Interviewer: The target is a bacterial ABM domain-containing protein, with this sequence: MHARVVTVQIRPGKMSGAVLIYRDAVLPLLERQKGFSGARLLTDLSTGRGLLLTLWESEADMRAVEASGVFQEEIARFQPVLGAPPSRDYYEVSVSSQAGRWA

The starting minibinder is: MTAEERYRRIKALIERALAEGKISAEYARLFSDFFDDLLAEHEPGEEPTPSQEQLYEIFEDILIRALEKQ

Structure prediction before any mutation:
């Protein structure tokens, strides 16, 4: 399993809009892609930082999506709420666990 | 089309979808708040940017599809 992490800076007062855009305009685009395995939007309202975590079943699936232009479309949809150019980083998922054992 | 004209069109769709029970009051409020903020960034008579226009189109499609459901 592989992960792409996009780091974003959200403009002051625009975090609610960013969440709406992610949920309704960005996430559906990603969910159509082969090998999509999950996503999380992580946000810090005090700093305006956001992390867009996208999981892929294989490195090959992730590379195919990265070569397809999907990232450019994803960022175009986010552009109205961005305060700085985003960055991308790539990881192999070396350890994972299931949540919910605490409840 | 100016940002004001674009805004009026999507607000009418939001209001209709809410009135027909196709979206919740909370969802209508979130959509309205987002587009209110987007309009507030424009000077009178300005057009939406290409990225903003893309968002209007995407959310209009969402609302139109909701209105088409039985």
């Amino acid at each position: 399993m592989h992960a792409r992490v996009v780091t974003v800076q959200i403009r002051p007062g625009k975090m609610s809009g960013a969440v709406l855009i992610y949920r309704d305009a960005v996430l559906p685009l990603l969910e159509r892609q082969k090998g999509f395995s999950g996503a999380r939007l992580l946000t810090d309202l005090s700093t305006g930082r956001g992390l867009l975590l996208t999981l892929w079943e294989s490195e090959a699936d992730m590379r195919a999506v990265e070569a397809s232009g999907v990232f450019q479309e994803e960022i175009a949809r986010f552009q109205p709420v961005l305060g700085a150019p985003p960055s991308r980083d790539y990881y192999e998922v070396s350890v994972s666990s299931q949540a919910g054992r605490w409840a | 089309m100016t940002a004001e004209e674009r805004y009026r069109r999507i607000k009418a769709l939001i209001e209709r979808a809410l009135a027909e029970g196709k979206i919740s009051a909370e969802y209508a409020r979130l959509f309205s708040d987002f587009f209110d903020d987007l309009l507030a960034e424009h000077e009178p008579g300005e057009e939406p940017t290409p990225s903003q226009e893309q968002l209007y189109e995407i959310f209009e499609d969402i609302l139109i599809r909701a209105l088409e459901k039985q």

Every structure and binding outcome here is computed, not measured. What happens in the first round, with binder edits D37H and L55V?

Designer: The variant ranks lower, so the start remains the parent. In the parent, D37 on helix 2 grazes target G13 and K14, while L55 on helix 3 rests against target I21, R77 and P80. The variant has no reliable placement. Valine may be too short for that patch, though either edit could be responsible.

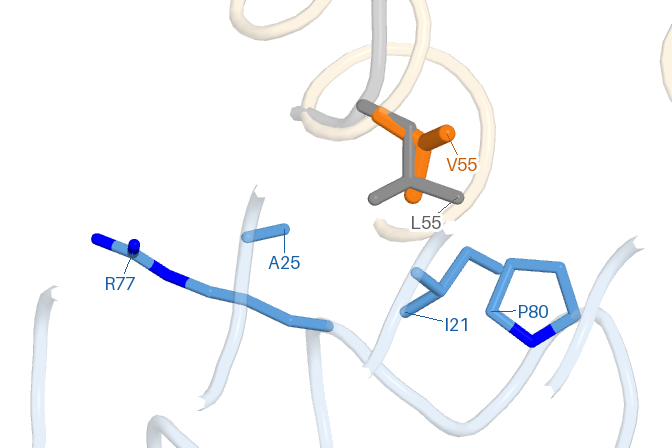
L55V beside target I21, A25, R77 and P80, with the old side chain gray, the new one orange and target residues blue. Only one of the repeated predictions is pictured each time, with dashes for its possible hydrogen bonds; the description keeps to bonds found in a majority of the models.

Interviewer: What about L30E with I62K?

Designer: Predicted binding is far stronger, and this becomes the parent. On helix 2, L30 only skims target L20, whereas E30 forms a salt bridge with target R23. On helix 3, K62 keeps isoleucine's contact with target D24 and adds a hydrogen bond to its backbone. Both plausibly suit this charged stretch, so the credit stays with the pair.

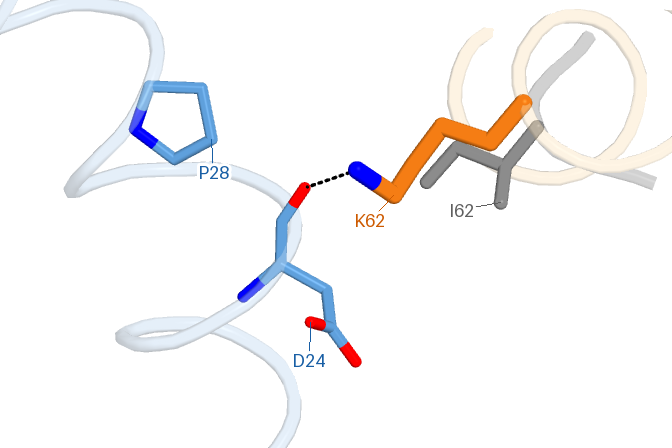
I62K near target D24 and P28.

Interviewer: And Y27F with Q52E?

Designer: The modelled interface improves, and both edits carry forward. Y27 on helix 2 lies against target R23 and hydrogen-bonds to D24, while F27 only brushes them. On helix 3, E52 touches target P80 less than glutamine does. Binder F31 gains contact with target D24, but the contacts don't readily explain the improvement.

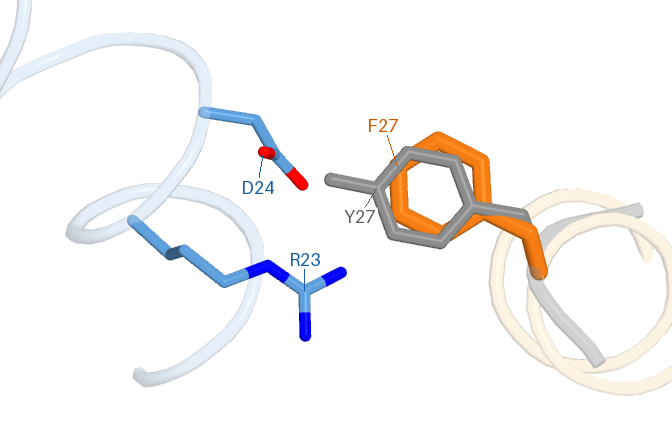
Y27F beside target R23 and D24.

Interviewer: How do binder edits A25K and K62I fare?

Designer: They rank far lower. Binder position 25, on helix 2, has no lasting target contact either way. I62 still meets target D24 but loses the backbone hydrogen bond, and binder S51 loses its own to target A76. This suggests K62 matters, although A25K could contribute.

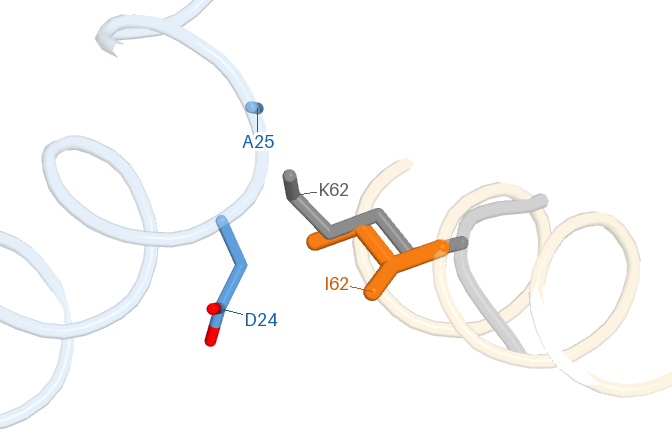
K62I near target D24 and A25, with the old binder laid onto the new pose.

Interviewer: What do D37S and S51T do?

Designer: The modelled interface deteriorates sharply. Position 37 grazes target K14 as before. On helix 3, T51 stays against target P80 but lacks serine's hydrogen bond to the target A76 backbone, and binder L55 loses target I21. Threonine's extra methyl may disturb a close fit, though neither edit is tested alone.

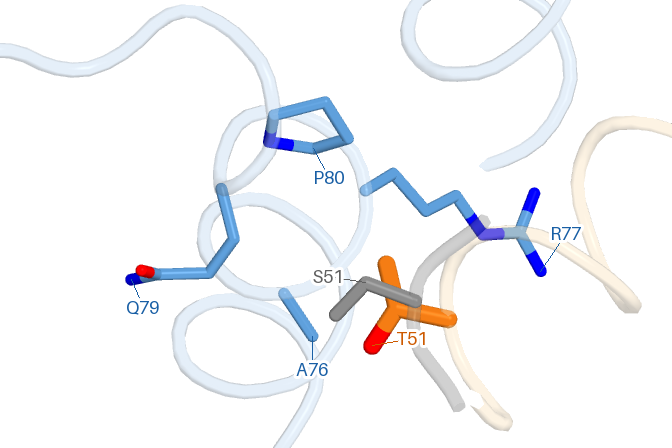
S51T beside target A76, R77, Q79 and P80.

Interviewer: And F34E by itself?

Designer: That is expected to be a much weaker binder. F34 on helix 2 covers target G17, L20 and I21, and with glutamate there is no dependable pose. The likely cause is a charge replacing a large ring on a nonpolar surface.

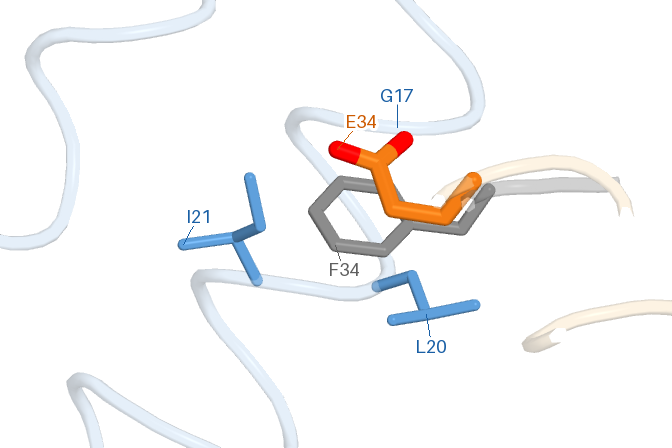
F34E at target G17, L20 and I21.

Interviewer: What comes of D37G with E41R?

Designer: Predicted binding is much weaker. E41 on helix 2 forms salt bridges with target R11 and K14, and D37 lightly touches K14. The variant's placement is uncertain. Arginine would probably repel those positive residues, and glycine may also loosen the helix.

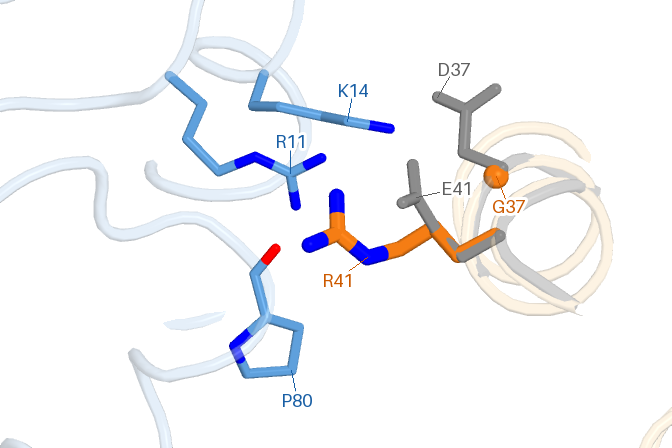
E41R and D37G near target R11, K14 and P80, with the variant laid onto the parent's pose.

Interviewer: How about E30K and F59W?

Designer: The pair ranks far below the parent. K30 gives up the salt bridge to target R23 and just skims L20. On helix 3, W59 keeps phenylalanine's contacts with target L20 and D24, adding I21 and a hydrogen bond to D24. Yet binder F31, F34 and K62 each lose an interaction, so tryptophan's bulk, the charge reversal or both may be costly.

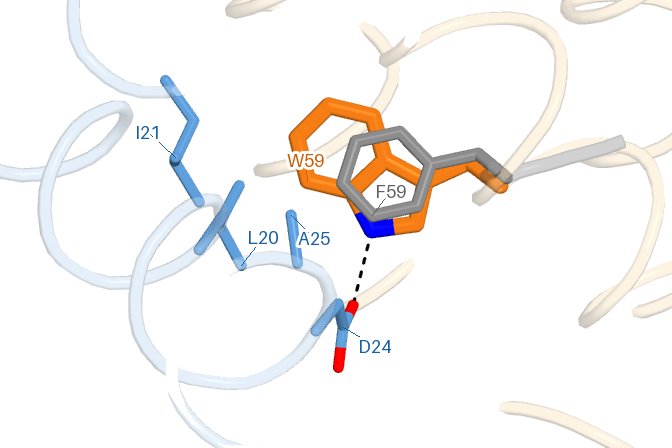
F59W among target L20, I21, D24 and A25.

Interviewer: And the round with E30P and E52Y?

Designer: It is expected to give a far weaker binder. Y52 sits more fully against target P80, but P30 loses the bridge to target R23, and proline may distort helix 2. Binder S51 and K62 also lose their hydrogen bonds to the target backbone, although K62 gains a salt bridge with target D24.

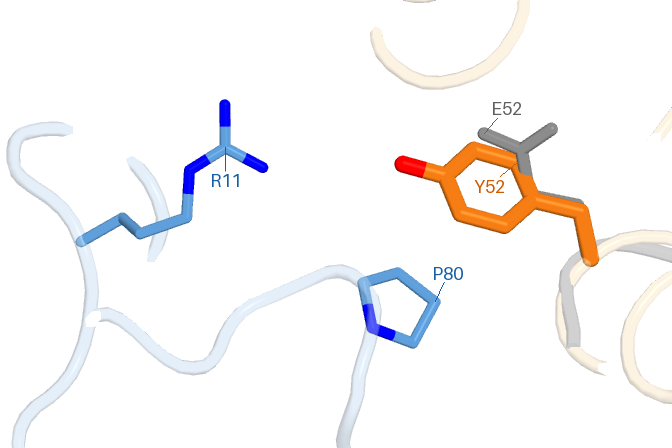
E52Y near target R11 and P80.

Interviewer: What happens with E30D and I58R?

Designer: The modelled interface deteriorates greatly. In the parent, I58 on helix 3 lies against target A25 and R77, and E30 pairs with target R23. No trustworthy pose emerges for the variant. Arginine may be repelled by R77, and the shorter aspartate may struggle to reach R23.

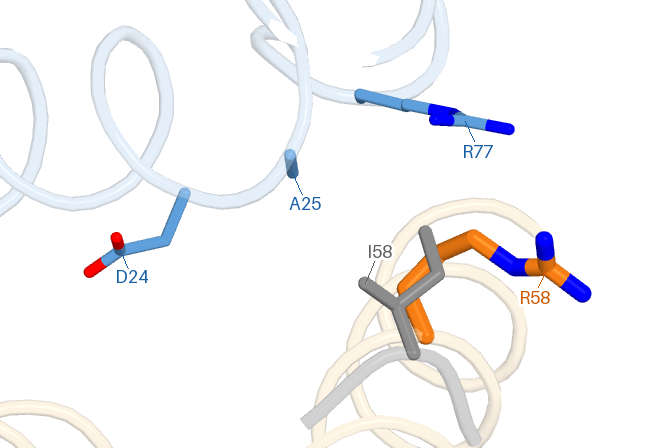
I58R beside target D24, A25 and R77.

Interviewer: What does L55E do alone?

Designer: It makes predicted binding far weaker. Leucine fits among target I21, R77 and P80, whereas the glutamate variant cannot be placed with confidence. Despite the nearby arginine, this site seems to need a nonpolar side chain.

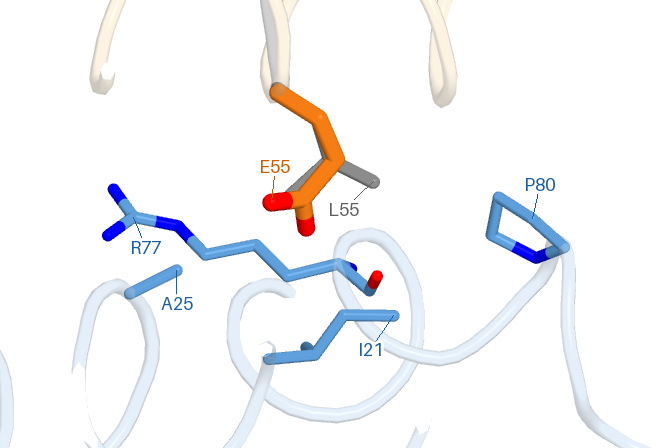
L55E at target I21, A25, R77 and P80, with the variant laid onto the parent's pose.

Interviewer: And D37P with L38F?

Designer: That ranks much lower. P37 still grazes target K14, but its helix 2 neighbor L38 leans on target P80, and F38 finds no consistent contact. Proline may bend the helix, or the ring may not fit where leucine does.

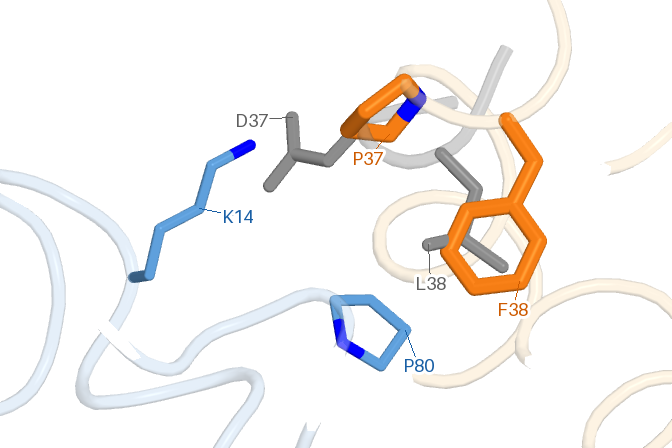
L38F and D37P near target K14 and P80.

Interviewer: How do F34R and L55M turn out?

Designer: A much weaker binder is expected. The parent's F34 and L55 both meet target I21 within a largely nonpolar patch, and the variant has no convincing pose. Arginine, like glutamate earlier, probably puts charge where it is poorly tolerated. Methionine's share is unknown.

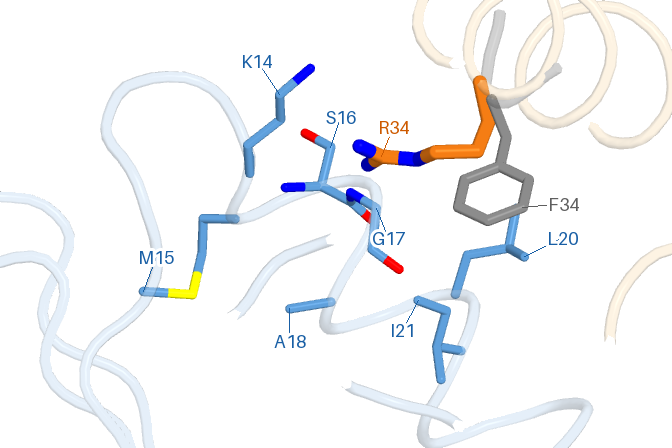
F34R near target G17, L20 and I21, with the variant laid onto the parent's pose.

Interviewer: What about E30H with F31V?

Designer: The ranking is about level, and the parent stays. H30 trades the salt bridge for light contact with target L20 and R23. On helix 2, V31 keeps phenylalanine's contact with target L20 but loses D24. Either the bridge is dispensable here or valine offsets its loss.

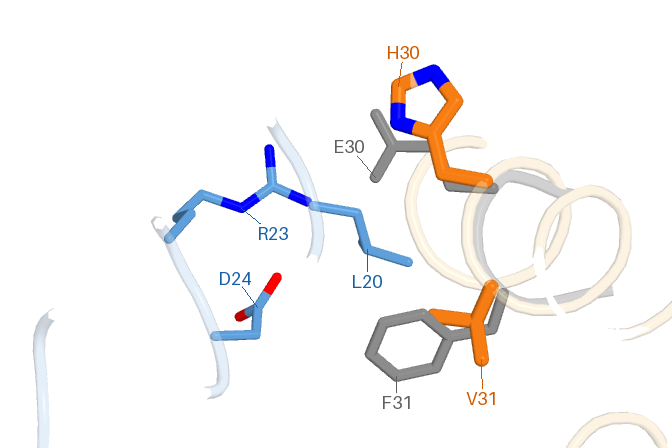
F31V and E30H beside target L20, R23 and D24.

Interviewer: And F31I on its own?

Designer: It ranks higher and becomes the parent. I31 stays against target L20 and drops the ring's contact with target D24. A compact aliphatic side chain may fit the leucine better, though no new contact accounts for the gain.

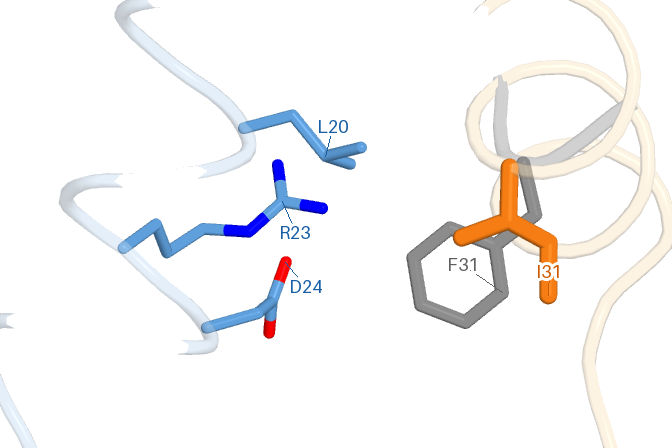
F31I beside target L20, R23 and D24.

Interviewer: What follows from I31V and E52R?

Designer: Predicted binding is weaker. The shorter V31 hardly reaches target L20. R52 settles against target P80 but brings positive charge near target R11, while binder L38 and S51 lose their target contacts. Looser packing and repulsion are both plausible causes.

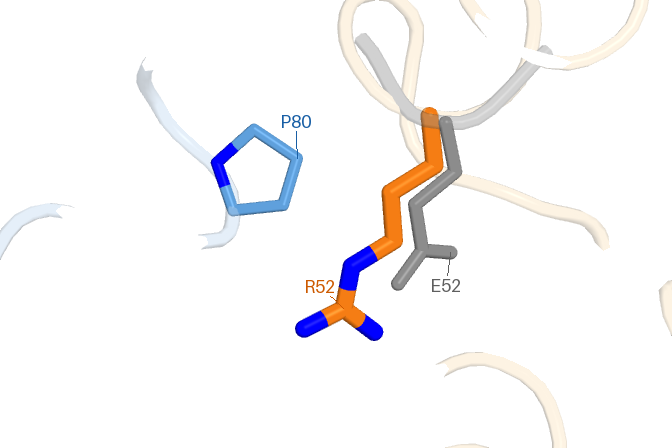
E52R next to target P80.

Interviewer: How about F27K with E30Q?

Designer: The modelled interface deteriorates. Where F27 only brushes the target, K27 forms a salt bridge with target D24 but also sits near the positive R23. Q30 holds R23 by a hydrogen bond in place of a salt bridge, and binder I31 loses target L20. Those costs may outweigh the new pairing.

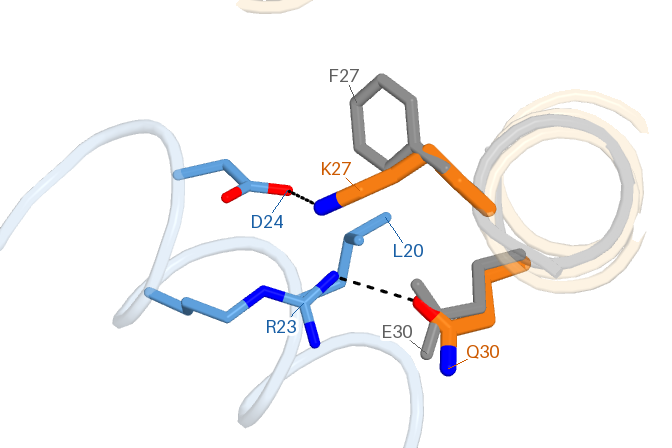
F27K and E30Q near target L20, R23 and D24.

Interviewer: What does F27I do?

Designer: It ranks lower. The ring's slight contact with target R23 and D24 disappears, and binder I31 again comes away from target L20. F27 may therefore help by holding its neighbor in place.

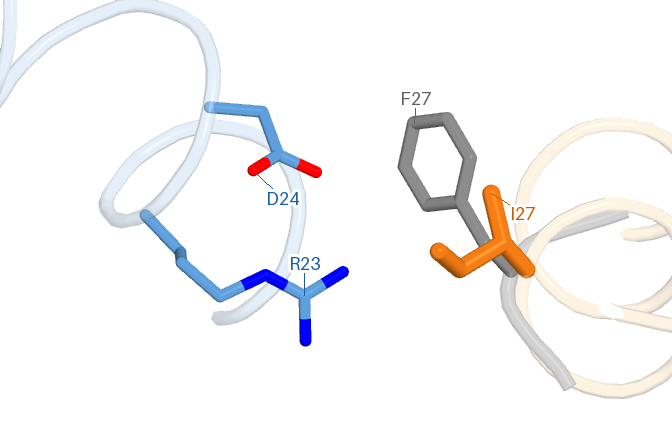
F27I near target R23 and D24.

Interviewer: And I31L with Q54R?

Designer: Predicted binding is essentially unchanged, so the parent stays. L31 meets target L20 as isoleucine does. On helix 3, R54 lies against target E73 and replaces glutamine's hydrogen bond with a salt bridge. Binder F27 and L55 gain contacts while L38 loses target P80, with no net benefit.

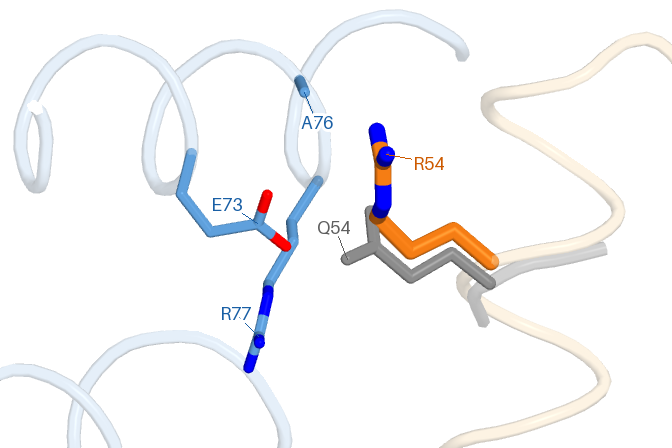
Q54R beside target E73, A76 and R77.

Interviewer: Which design ranks highest overall?

Designer: The one carrying Y27F, L30E, F31I, Q52E and I62K. It is expected to be a far stronger binder than the start, and its interface is predicted with confidence. Its sequence is: MTAEERYRRIKALIERALAEGKISAEFAREISDFFDDLLAEHEPGEEPTPSEEQLYEIFEDKLIRALEKQ

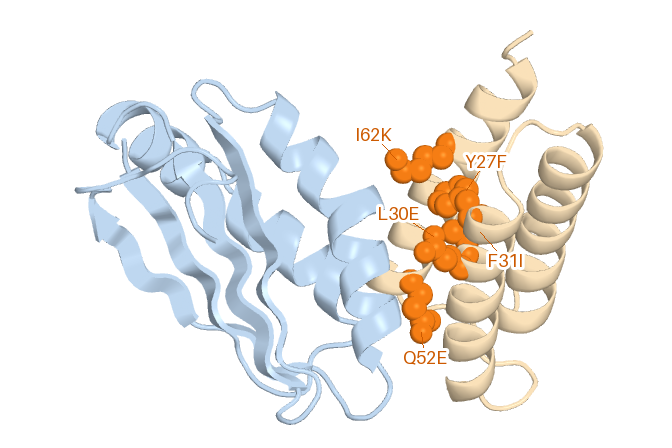
The whole final complex, with the target pale blue, the binder pale orange and side chains that differ from the start as orange spheres.

Interviewer: What does this target want from a binder?

Designer: The predictions favor a nonpolar core on helices 2 and 3. Binder F34 covers target G17, L20 and I21, and binder L55 meets target I21 and P80. Single edits support both, and they favor isoleucine over phenylalanine at binder position 31, with the reverse at 27. Binder L38, I58 and F59 extend the core, though their evidence comes only from paired edits.

Around it, the favored design matches polar partners: binder E41 with target R11 and K14, binder E30 with target R23, and binder Q54 with target E73, where arginine also seems tolerated. The binder's small S51 and long K62 hydrogen-bond to the target backbone at A76 and D24, respectively.

The predictions disfavor charge in the core. More tentatively, they argue against positive side chains near target R11, K14 or R23, proline or glycine within helix 2, and bulkier residues at binder positions 38, 51 and 59.